The target is a bacterial four helix bundle protein with the sequence: MKRDIVERTYSLALRIIKFVKTLPKETSVFVLGRQLVASGTSIAANVEEAQGAFSKDDFIYKMQTAFKEALETNLWLRLIFDAKLSDASELKSLLQESTEIKKILASIVKNSKK

The starting binder is a nanobody, numbered sequentially along its chain: QVQLVESGGGVVQPGRSLRLSCAASGFTDPITWMGWYRQAPGKQRELVARIIFVRSTTNYADSVKGRFTISRDNSKNTMYLQMNSLKPEDTAVYYCAAVTIDMGSQLSMYWGQGTQVTVSS

Modelled complex:
């Protein structure tokens, strides 16, 4: 349901903010953390803005933007995982949730173009 | 059947207050936001205020900021516009609007019949 995506993206953003605090304090990790927070919170921001859309085109644009941010978020989480910068169980859970959110957003964008 | 029913319009003196109400019924898709538009004679319809349901986020036209307040009562599916410090330039027909977005991403906008607000000495 569309209401589930609103709450799920908001929850994902909060979890990302908390997760980044657990990363090692090194220059390269700090940069990745900032990028992850930026893209991760932007998913929620765009999904929220879409709830106030004035037109179908506006709605599609916001949801497409959220989808792009989900792709980026998933990339940063994968890099953190593959570079072994965290072994927290939360990282694996975030990878799973971001992948599911990405797929949901892709479906919404595809259905919006019908 | 979808209905938006406005009430609370009237004739008032400058500086006075009015409270508009809009009762929504018959919606099968969830309403994502509701708002008030107004149309003065010879002018285009303009958004005055709206409330986005998910976080109760409000937006106002610059011309009414600080004077008008939009709110809603979820239990009665009713939206309100409290209009304080009314000016002659607020004279217009005020329309309730509601927007729905369904699973197929079809955005639909619904309108009420309008209620007249006249501010004159």
């Amino acid at each position: 349901m569309k209401r589930d995506i609103v709450e799920r993206t908001y929850s994902l953003a909060l979890r990302i903010i908390k997760f980044v605090k657990t990363l090692p304090k090194e220059t390269s990790v700090f940069v990745l953390g900032r990028q992850l927070v930026a893209s991760g919170t932007s998913i929620a921001a765009n999904v929220e803005e879409a709830q106030g859309a004035f037109s179908k085109d506006d709605f599609i644009y916001k949801m497409q933007t959220a989808f792009k941010e989900a792709l980026e978020t998933n990339l940063w989480l994968r890099l953190i995982f593959d570079a072994k910068l965290s072994d927290a169980s939360e990282l694996k859970s975030l990878l799973q949730e971001s992948t599911e959110i990405k797929k949901i957003l892709a479906s919404i964008v595809k259905n919006s173009k019908k | 059947q979808v209905q938006l029913v406005e009430s609370g319009g009237g004739v008032v003196q400058p500086g006075r207050s009015l409270r508009l109400s809009c009762a929504a019924s018959g919606f099968t898709d969830p309403i994502t936001w509701m708002g008030w538009y107004r149309q003065a004679p010879g002018k285009q319809r303009e958004l005055v205020a709206r409330i986005i349901f998910v976080r109760s986020t409000t937006n106002y036209a610059d011309s009414v900021k600080g004077r008008f307040t939009i709110s809603r009562d979820n239990s009665k599916n009713t939206m309100y516009l409290q209009m304080n410090s009314l000016k002659p330039e607020d004279t217009a027909v005020y329309y309730c609007a509601a927007v729905t977005i369904d699973m197929g991403s079809q955005l639909s906008m619904y309108w009420g019949q309008g209620t007249q607000v006249t501010v004159s000495s």

All structures and binding outcomes described here are computed predictions, with no experimental measurement behind them.

Carrying the first mutation, methionine 109 to serine in CDR3, the binder is predicted to bind better than the starting design, and Ser109 is carried forward. Neither side chain keeps a lasting contact with the target, and a hydrogen bond from binder Ser105 to target Ser112 is lost, so the contacts do not explain the gain.

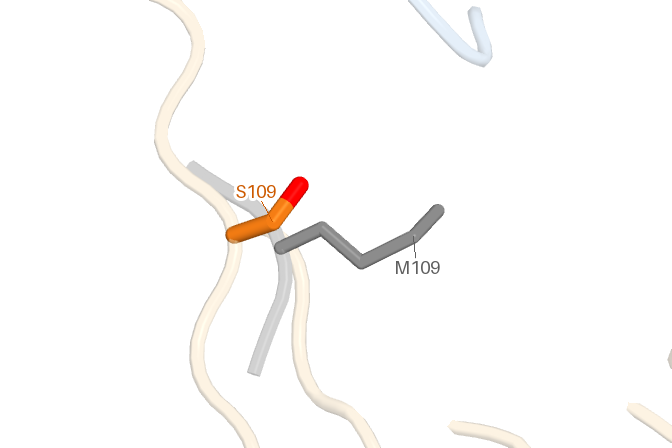
Methionine 109 to serine, with the old side chain gray and the new one orange; target residues, blue in other close-ups, are too distant to appear. In every panel, a dashed line is a polar contact in that particular model; the discussion ignores those that don't recur across predictions.

Scoring serine 105 to tyrosine, also in CDR3, suggests far poorer predicted binding than for the best design so far. Ser105 only grazes target Ser112, and with tyrosine the binder cannot be placed reliably. There may be too little room for a ring beside this target helix.

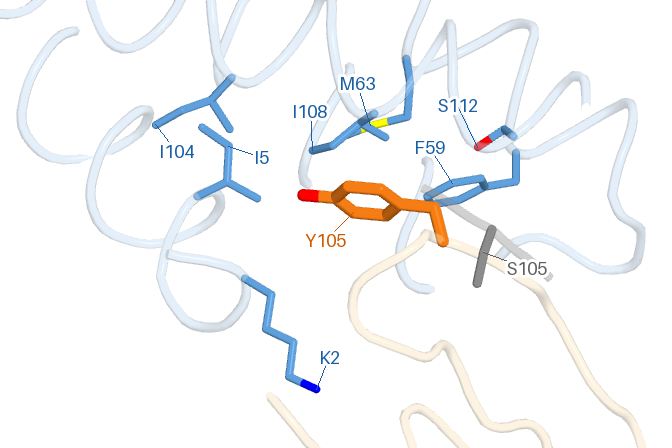
Serine 105 to tyrosine, laid onto the earlier pose, near target Phe59, Ile108 and Ser112.

It is serine 105 to leucine that the next round examines: modelled binding worsens sharply, again without a dependable pose. Since aromatic and aliphatic replacements both fare badly, the position probably needs a small or polar residue, and serine stays.

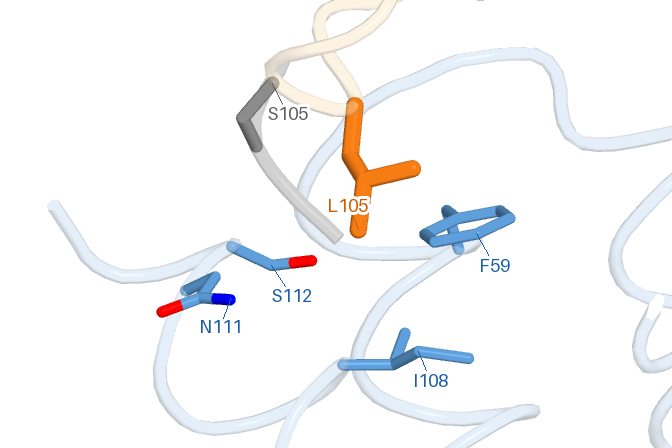
Serine 105 to leucine, with target Phe59, Ile108, Asn111 and Ser112.

With valine 99 to tyrosine in CDR3, the binder is predicted to be severely impaired relative to the best design so far. Val99 lightly touches target Ala53, whereas the variant has no well-defined binding mode. The much larger side chain plausibly crowds the target loop that holds Ala53.

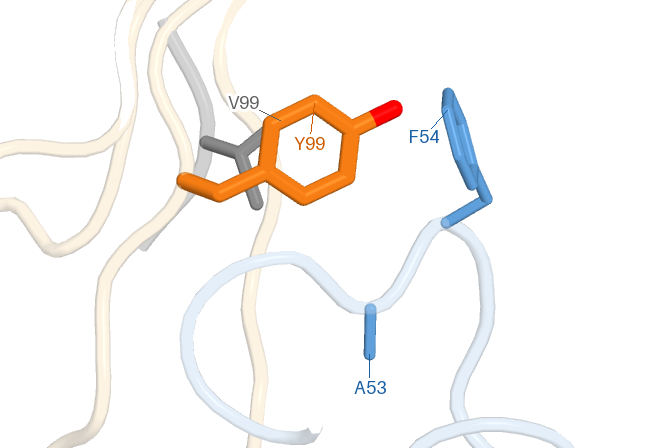
Valine 99 to tyrosine, beside target Ala53 and Phe54.

Evaluating isoleucine 52 to leucine in CDR2 points to much weaker computed binding. Ile52 rests against target Gln51 and Gly52, but no trustworthy complex emerges with leucine. The two residues share size and hydrophobicity, so the fit seems to depend on where the side chain branches.

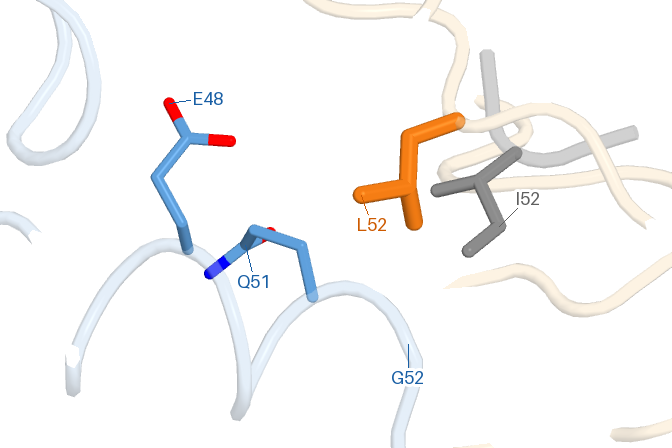
Isoleucine 52 to leucine, with target Glu48, Gln51 and Gly52.

The next round concerns methionine 103 to proline in CDR3: predicted binding holds, and the mutation is not adopted. Met103 lies against target Met1, while proline finds no regular partner. That contact therefore appears to contribute little.

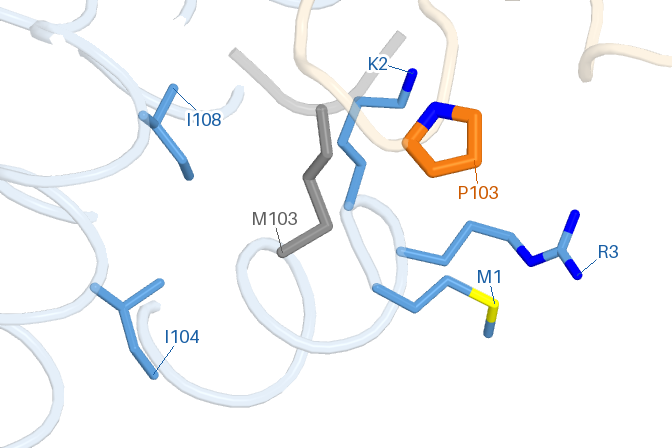
Methionine 103 to proline, near target Met1, Lys2 and Arg3.

Carrying leucine 107 to aspartate in CDR3, the binder is expected to bind far less well than the best design so far. Leu107 packs against target Ala53 and Ser55, and the variant's placement is uncertain. Aspartate probably removes useful nonpolar surface while bringing a charge that is costly to bury.

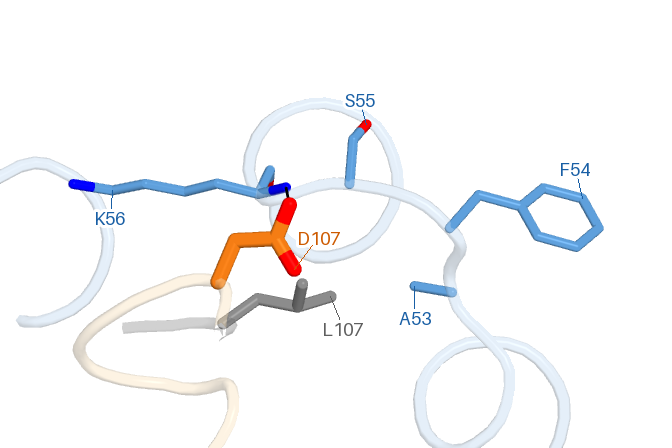
Leucine 107 to aspartate, with target Ala53, Phe54, Ser55 and Lys56.

Scoring arginine 50 to threonine in CDR2 suggests a large loss of predicted binding. Arg50 hydrogen-bonds to the backbone of target Gly52 and lies against both Gly52 and Phe54. Threonine yields no credible pose and is presumably too short to take over these roles.

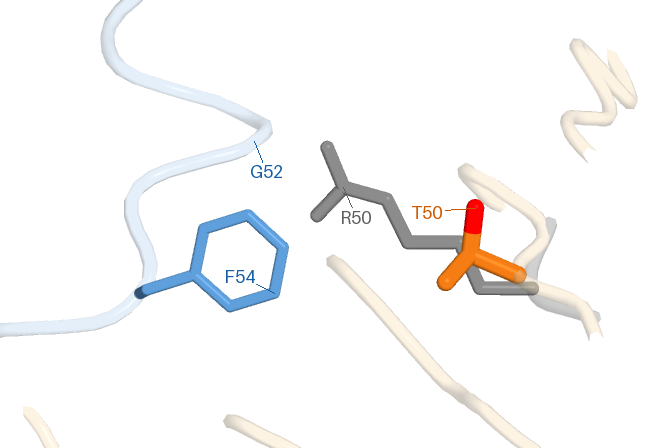
Arginine 50 to threonine, laid onto the earlier pose, with target Gly52 and Phe54.

It is threonine 32 to glutamate, in CDR1, that comes next: computed binding falls steeply. Thr32 only brushes target Gln51, and the variant cannot be positioned with confidence. Losing so light a contact hardly explains the result, although the added length or charge may be poorly tolerated.

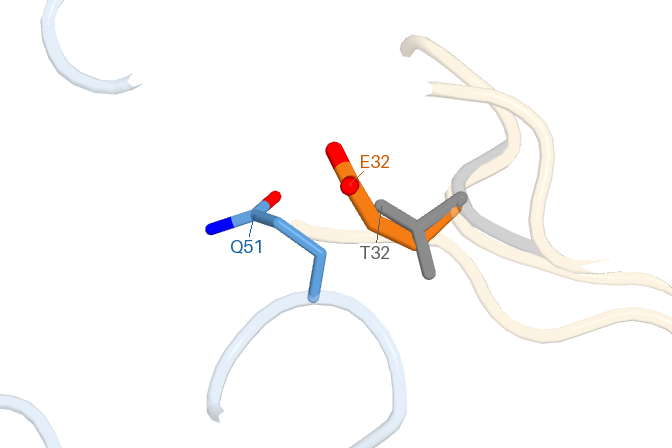
Threonine 32 to glutamate, laid onto the earlier pose, beside target Gln51.

Bearing arginine 55 to lysine in CDR2, the binder is predicted to fall far behind the best design so far. Arg55 forms salt bridges with target Glu7 and Glu48 and also packs against the latter. Lysine keeps the charge but gives no reliable complex, which suggests that spanning two carboxylates takes the broad guanidinium group of arginine.

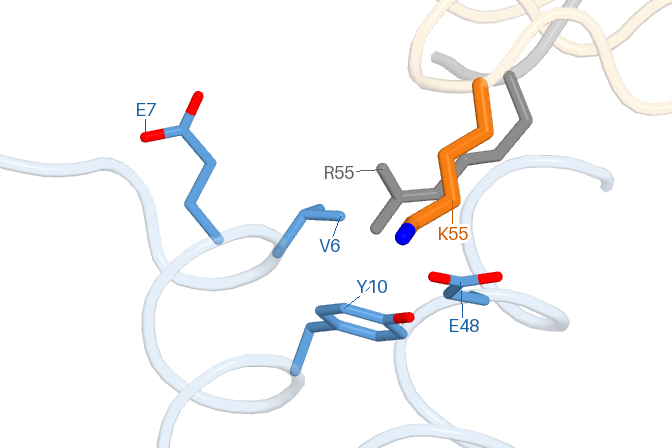
Arginine 55 to lysine, with target Val6, Glu7, Tyr10 and Glu48.

Assessing the neighbouring mutation, valine 54 to lysine, indicates much poorer modelled binding. Val54 sits against target Val6 and Gln51, and lysine leaves the pose unresolved. Despite the target glutamates nearby, this spot seems to suit a compact hydrophobic residue better than a long, positive one.

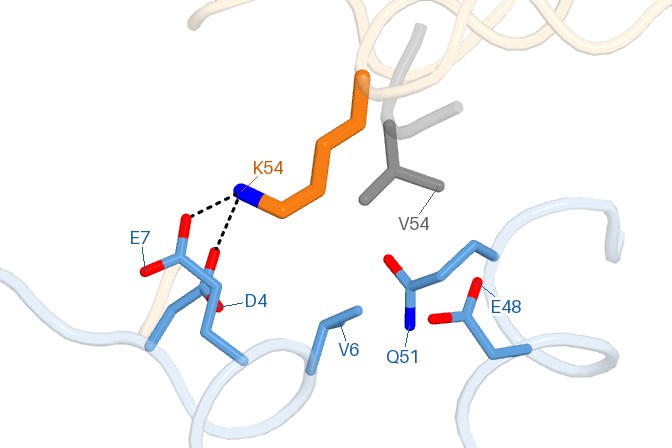
Valine 54 to lysine, with target Asp4, Val6, Glu7, Glu48 and Gln51.

The following round takes up methionine 103 to glutamate in CDR3: predicted binding improves, and Glu103 joins Ser109 in the best design so far. The packing against target Met1 disappears with no persistent contact in its place. Proline loses the same contact without benefit, so the gain may come from charge, perhaps a loose attraction to target Lys2, though the contacts do not establish this.

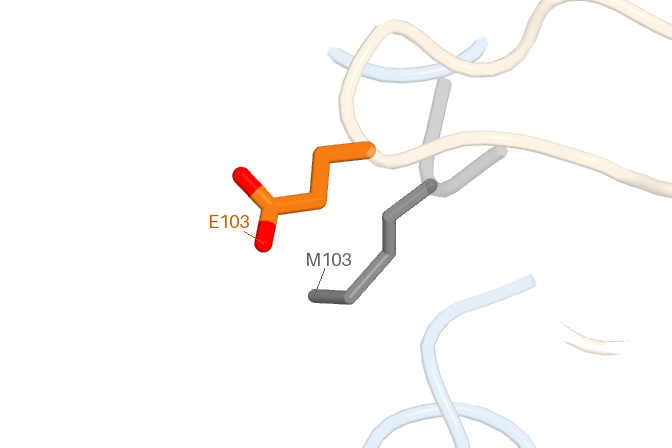
Methionine 103 to glutamate, with the old binder laid onto the new pose and no target residue near enough to draw.

Carrying isoleucine 52 to glutamine in CDR2, the binder is predicted to be greatly weakened relative to this new best design. Isoleucine's fit against target Gln51 and Gly52 gives way to an uncertain pose. Together with the leucine result, this implies a need for isoleucine's particular nonpolar shape.

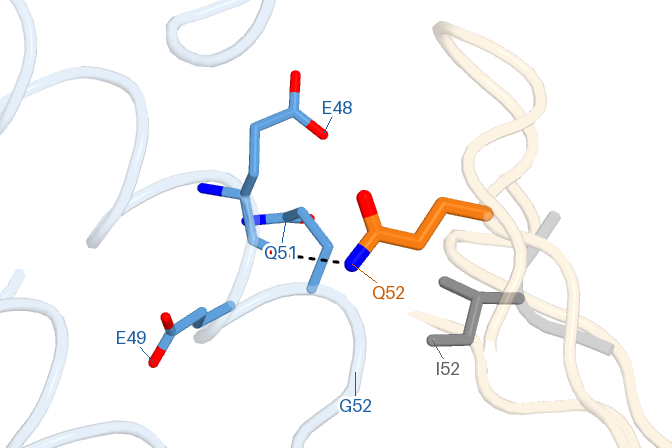
Isoleucine 52 to glutamine, with target Glu48, Glu49, Gln51 and Gly52.

Scoring tryptophan 33 to alanine in CDR1 suggests better predicted binding, and Ala33 is kept. Trp33 packs against target Gly52 and Phe54 and hydrogen-bonds to the Ala53 backbone, whereas alanine retains only the Gly52 contact. Elsewhere, binder Arg50 gains a salt bridge to target Glu49. Framework Tyr37 replaces binder Leu47 against target Phe54, and binder Thr32 settles onto target Gln51 as binder Val54 leaves it. Removing the bulky indole apparently lets the surfaces seat differently, which may more than repay the lost contacts.

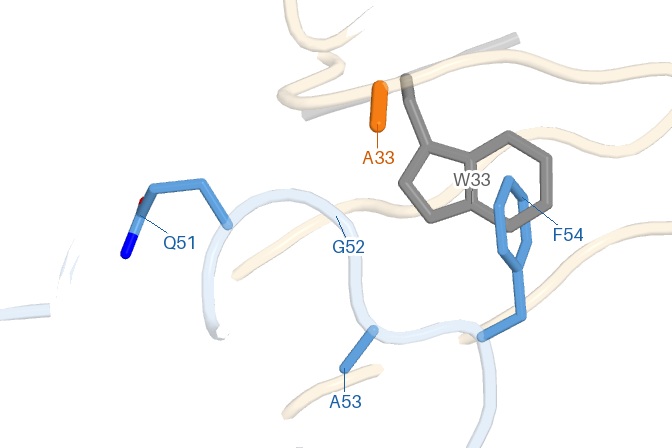
Tryptophan 33 to alanine, with target Gln51, Gly52, Ala53 and Phe54.

It is valine 99 to glycine, in CDR3, that is then examined: modelled binding is far worse. In the best design so far, Val99 now presses against target Phe54, but glycine has no side chain to offer and gives no convincing pose. As tyrosine also fares badly, the position seems to require a hydrophobic residue of modest size.

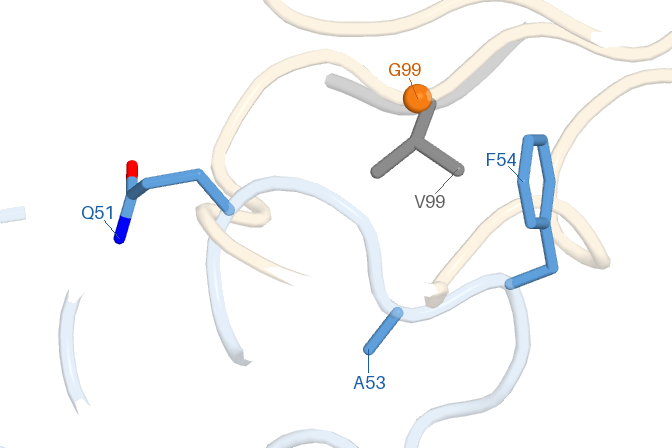
Valine 99 to glycine, laid onto the earlier pose, with target Gln51, Ala53 and Phe54.

With arginine 50 to leucine in CDR2, the binder is expected to bind less well than the best design so far. Leucine still meets target Phe54 but gives up the Glu49 salt bridge and both the hydrogen bond and packing with Gly52. Binder Ser105 also parts from target Ile108. The loss is milder than with threonine, possibly because leucine preserves some nonpolar contact, although the two variants also differ at position 33.

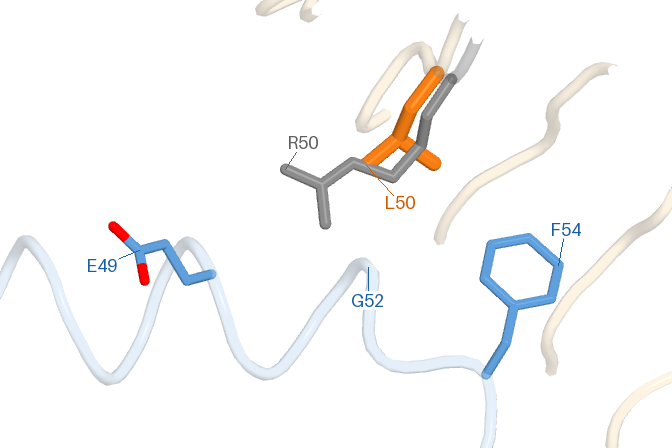
Arginine 50 to leucine, with target Glu49, Gly52 and Phe54.

Evaluating glutamate 103 to aspartate in CDR3 suggests essentially unchanged predicted binding, so glutamate remains. Glu103 now skims target Met1 and Lys2, while aspartate skims only Lys2, and binder Ser105 gains packing against target Asn111. The similar outcomes fit the idea that negative charge matters more here than length.

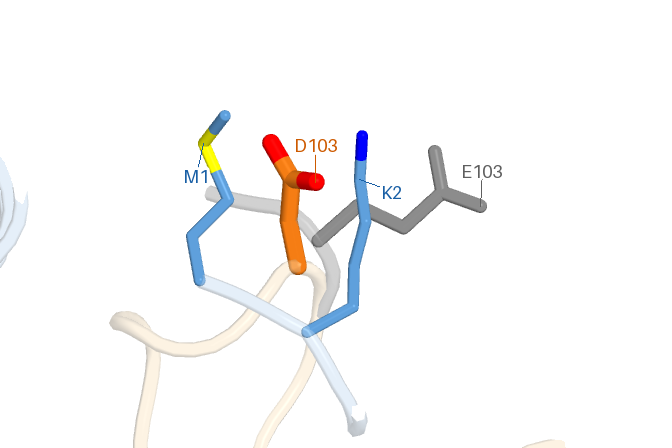
Glutamate 103 to aspartate, with target Met1 and Lys2.

The best design overall combines tryptophan 33 to alanine, methionine 103 to glutamate and methionine 109 to serine. It is predicted to bind far better than the starting design, through a confidently modelled interface.

Its sequence is: QVQLVESGGGVVQPGRSLRLSCAASGFTDPITAMGWYRQAPGKQRELVARIIFVRSTTNYADSVKGRFTISRDNSKNTMYLQMNSLKPEDTAVYYCAAVTIDEGSQLSSYWGQGTQVTVSS

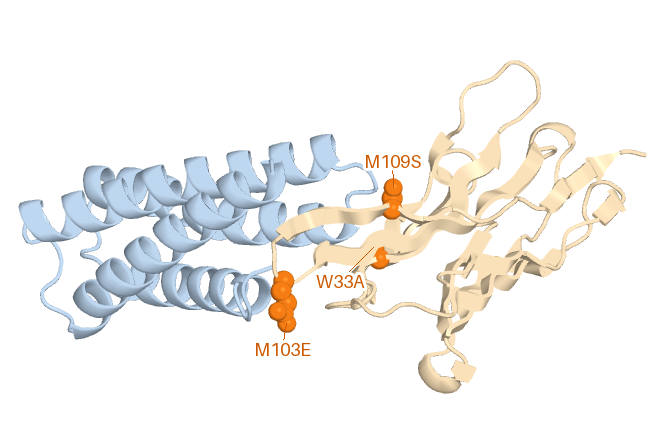
The whole final complex, with the target pale blue, the binder pale orange and the side chains that differ from the start as orange spheres.

The predictions favor a binder that closely surrounds the target stretch from Glu48 to Ser55, where a helix runs into a loop. CDR2 carries much of this interface. Binder Arg50 engages target Glu49, Gly52 and Phe54, and binder Arg55 bridges target Glu7 and Glu48. Between the arginines, the beta-branched Ile52 and Val54 supply close nonpolar packing. In CDR3, hydrophobic Val99 and Leu107 cover the target loop, assisted by framework Tyr37. Around this core, the preferred binder residues are threonine at 32, a small side chain at 33, serine at 105 and 109, and an acidic residue at 103.

The predictions disfavor bulk at binder positions 33, 99 and 105, removal of the side chain at 99, acidic residues at 32 and 107, and lysine at 54. They also argue against replacing either arginine or Ile52, since even lysine at 55 and leucine at 52, conservative as they look, bring large losses in computed binding.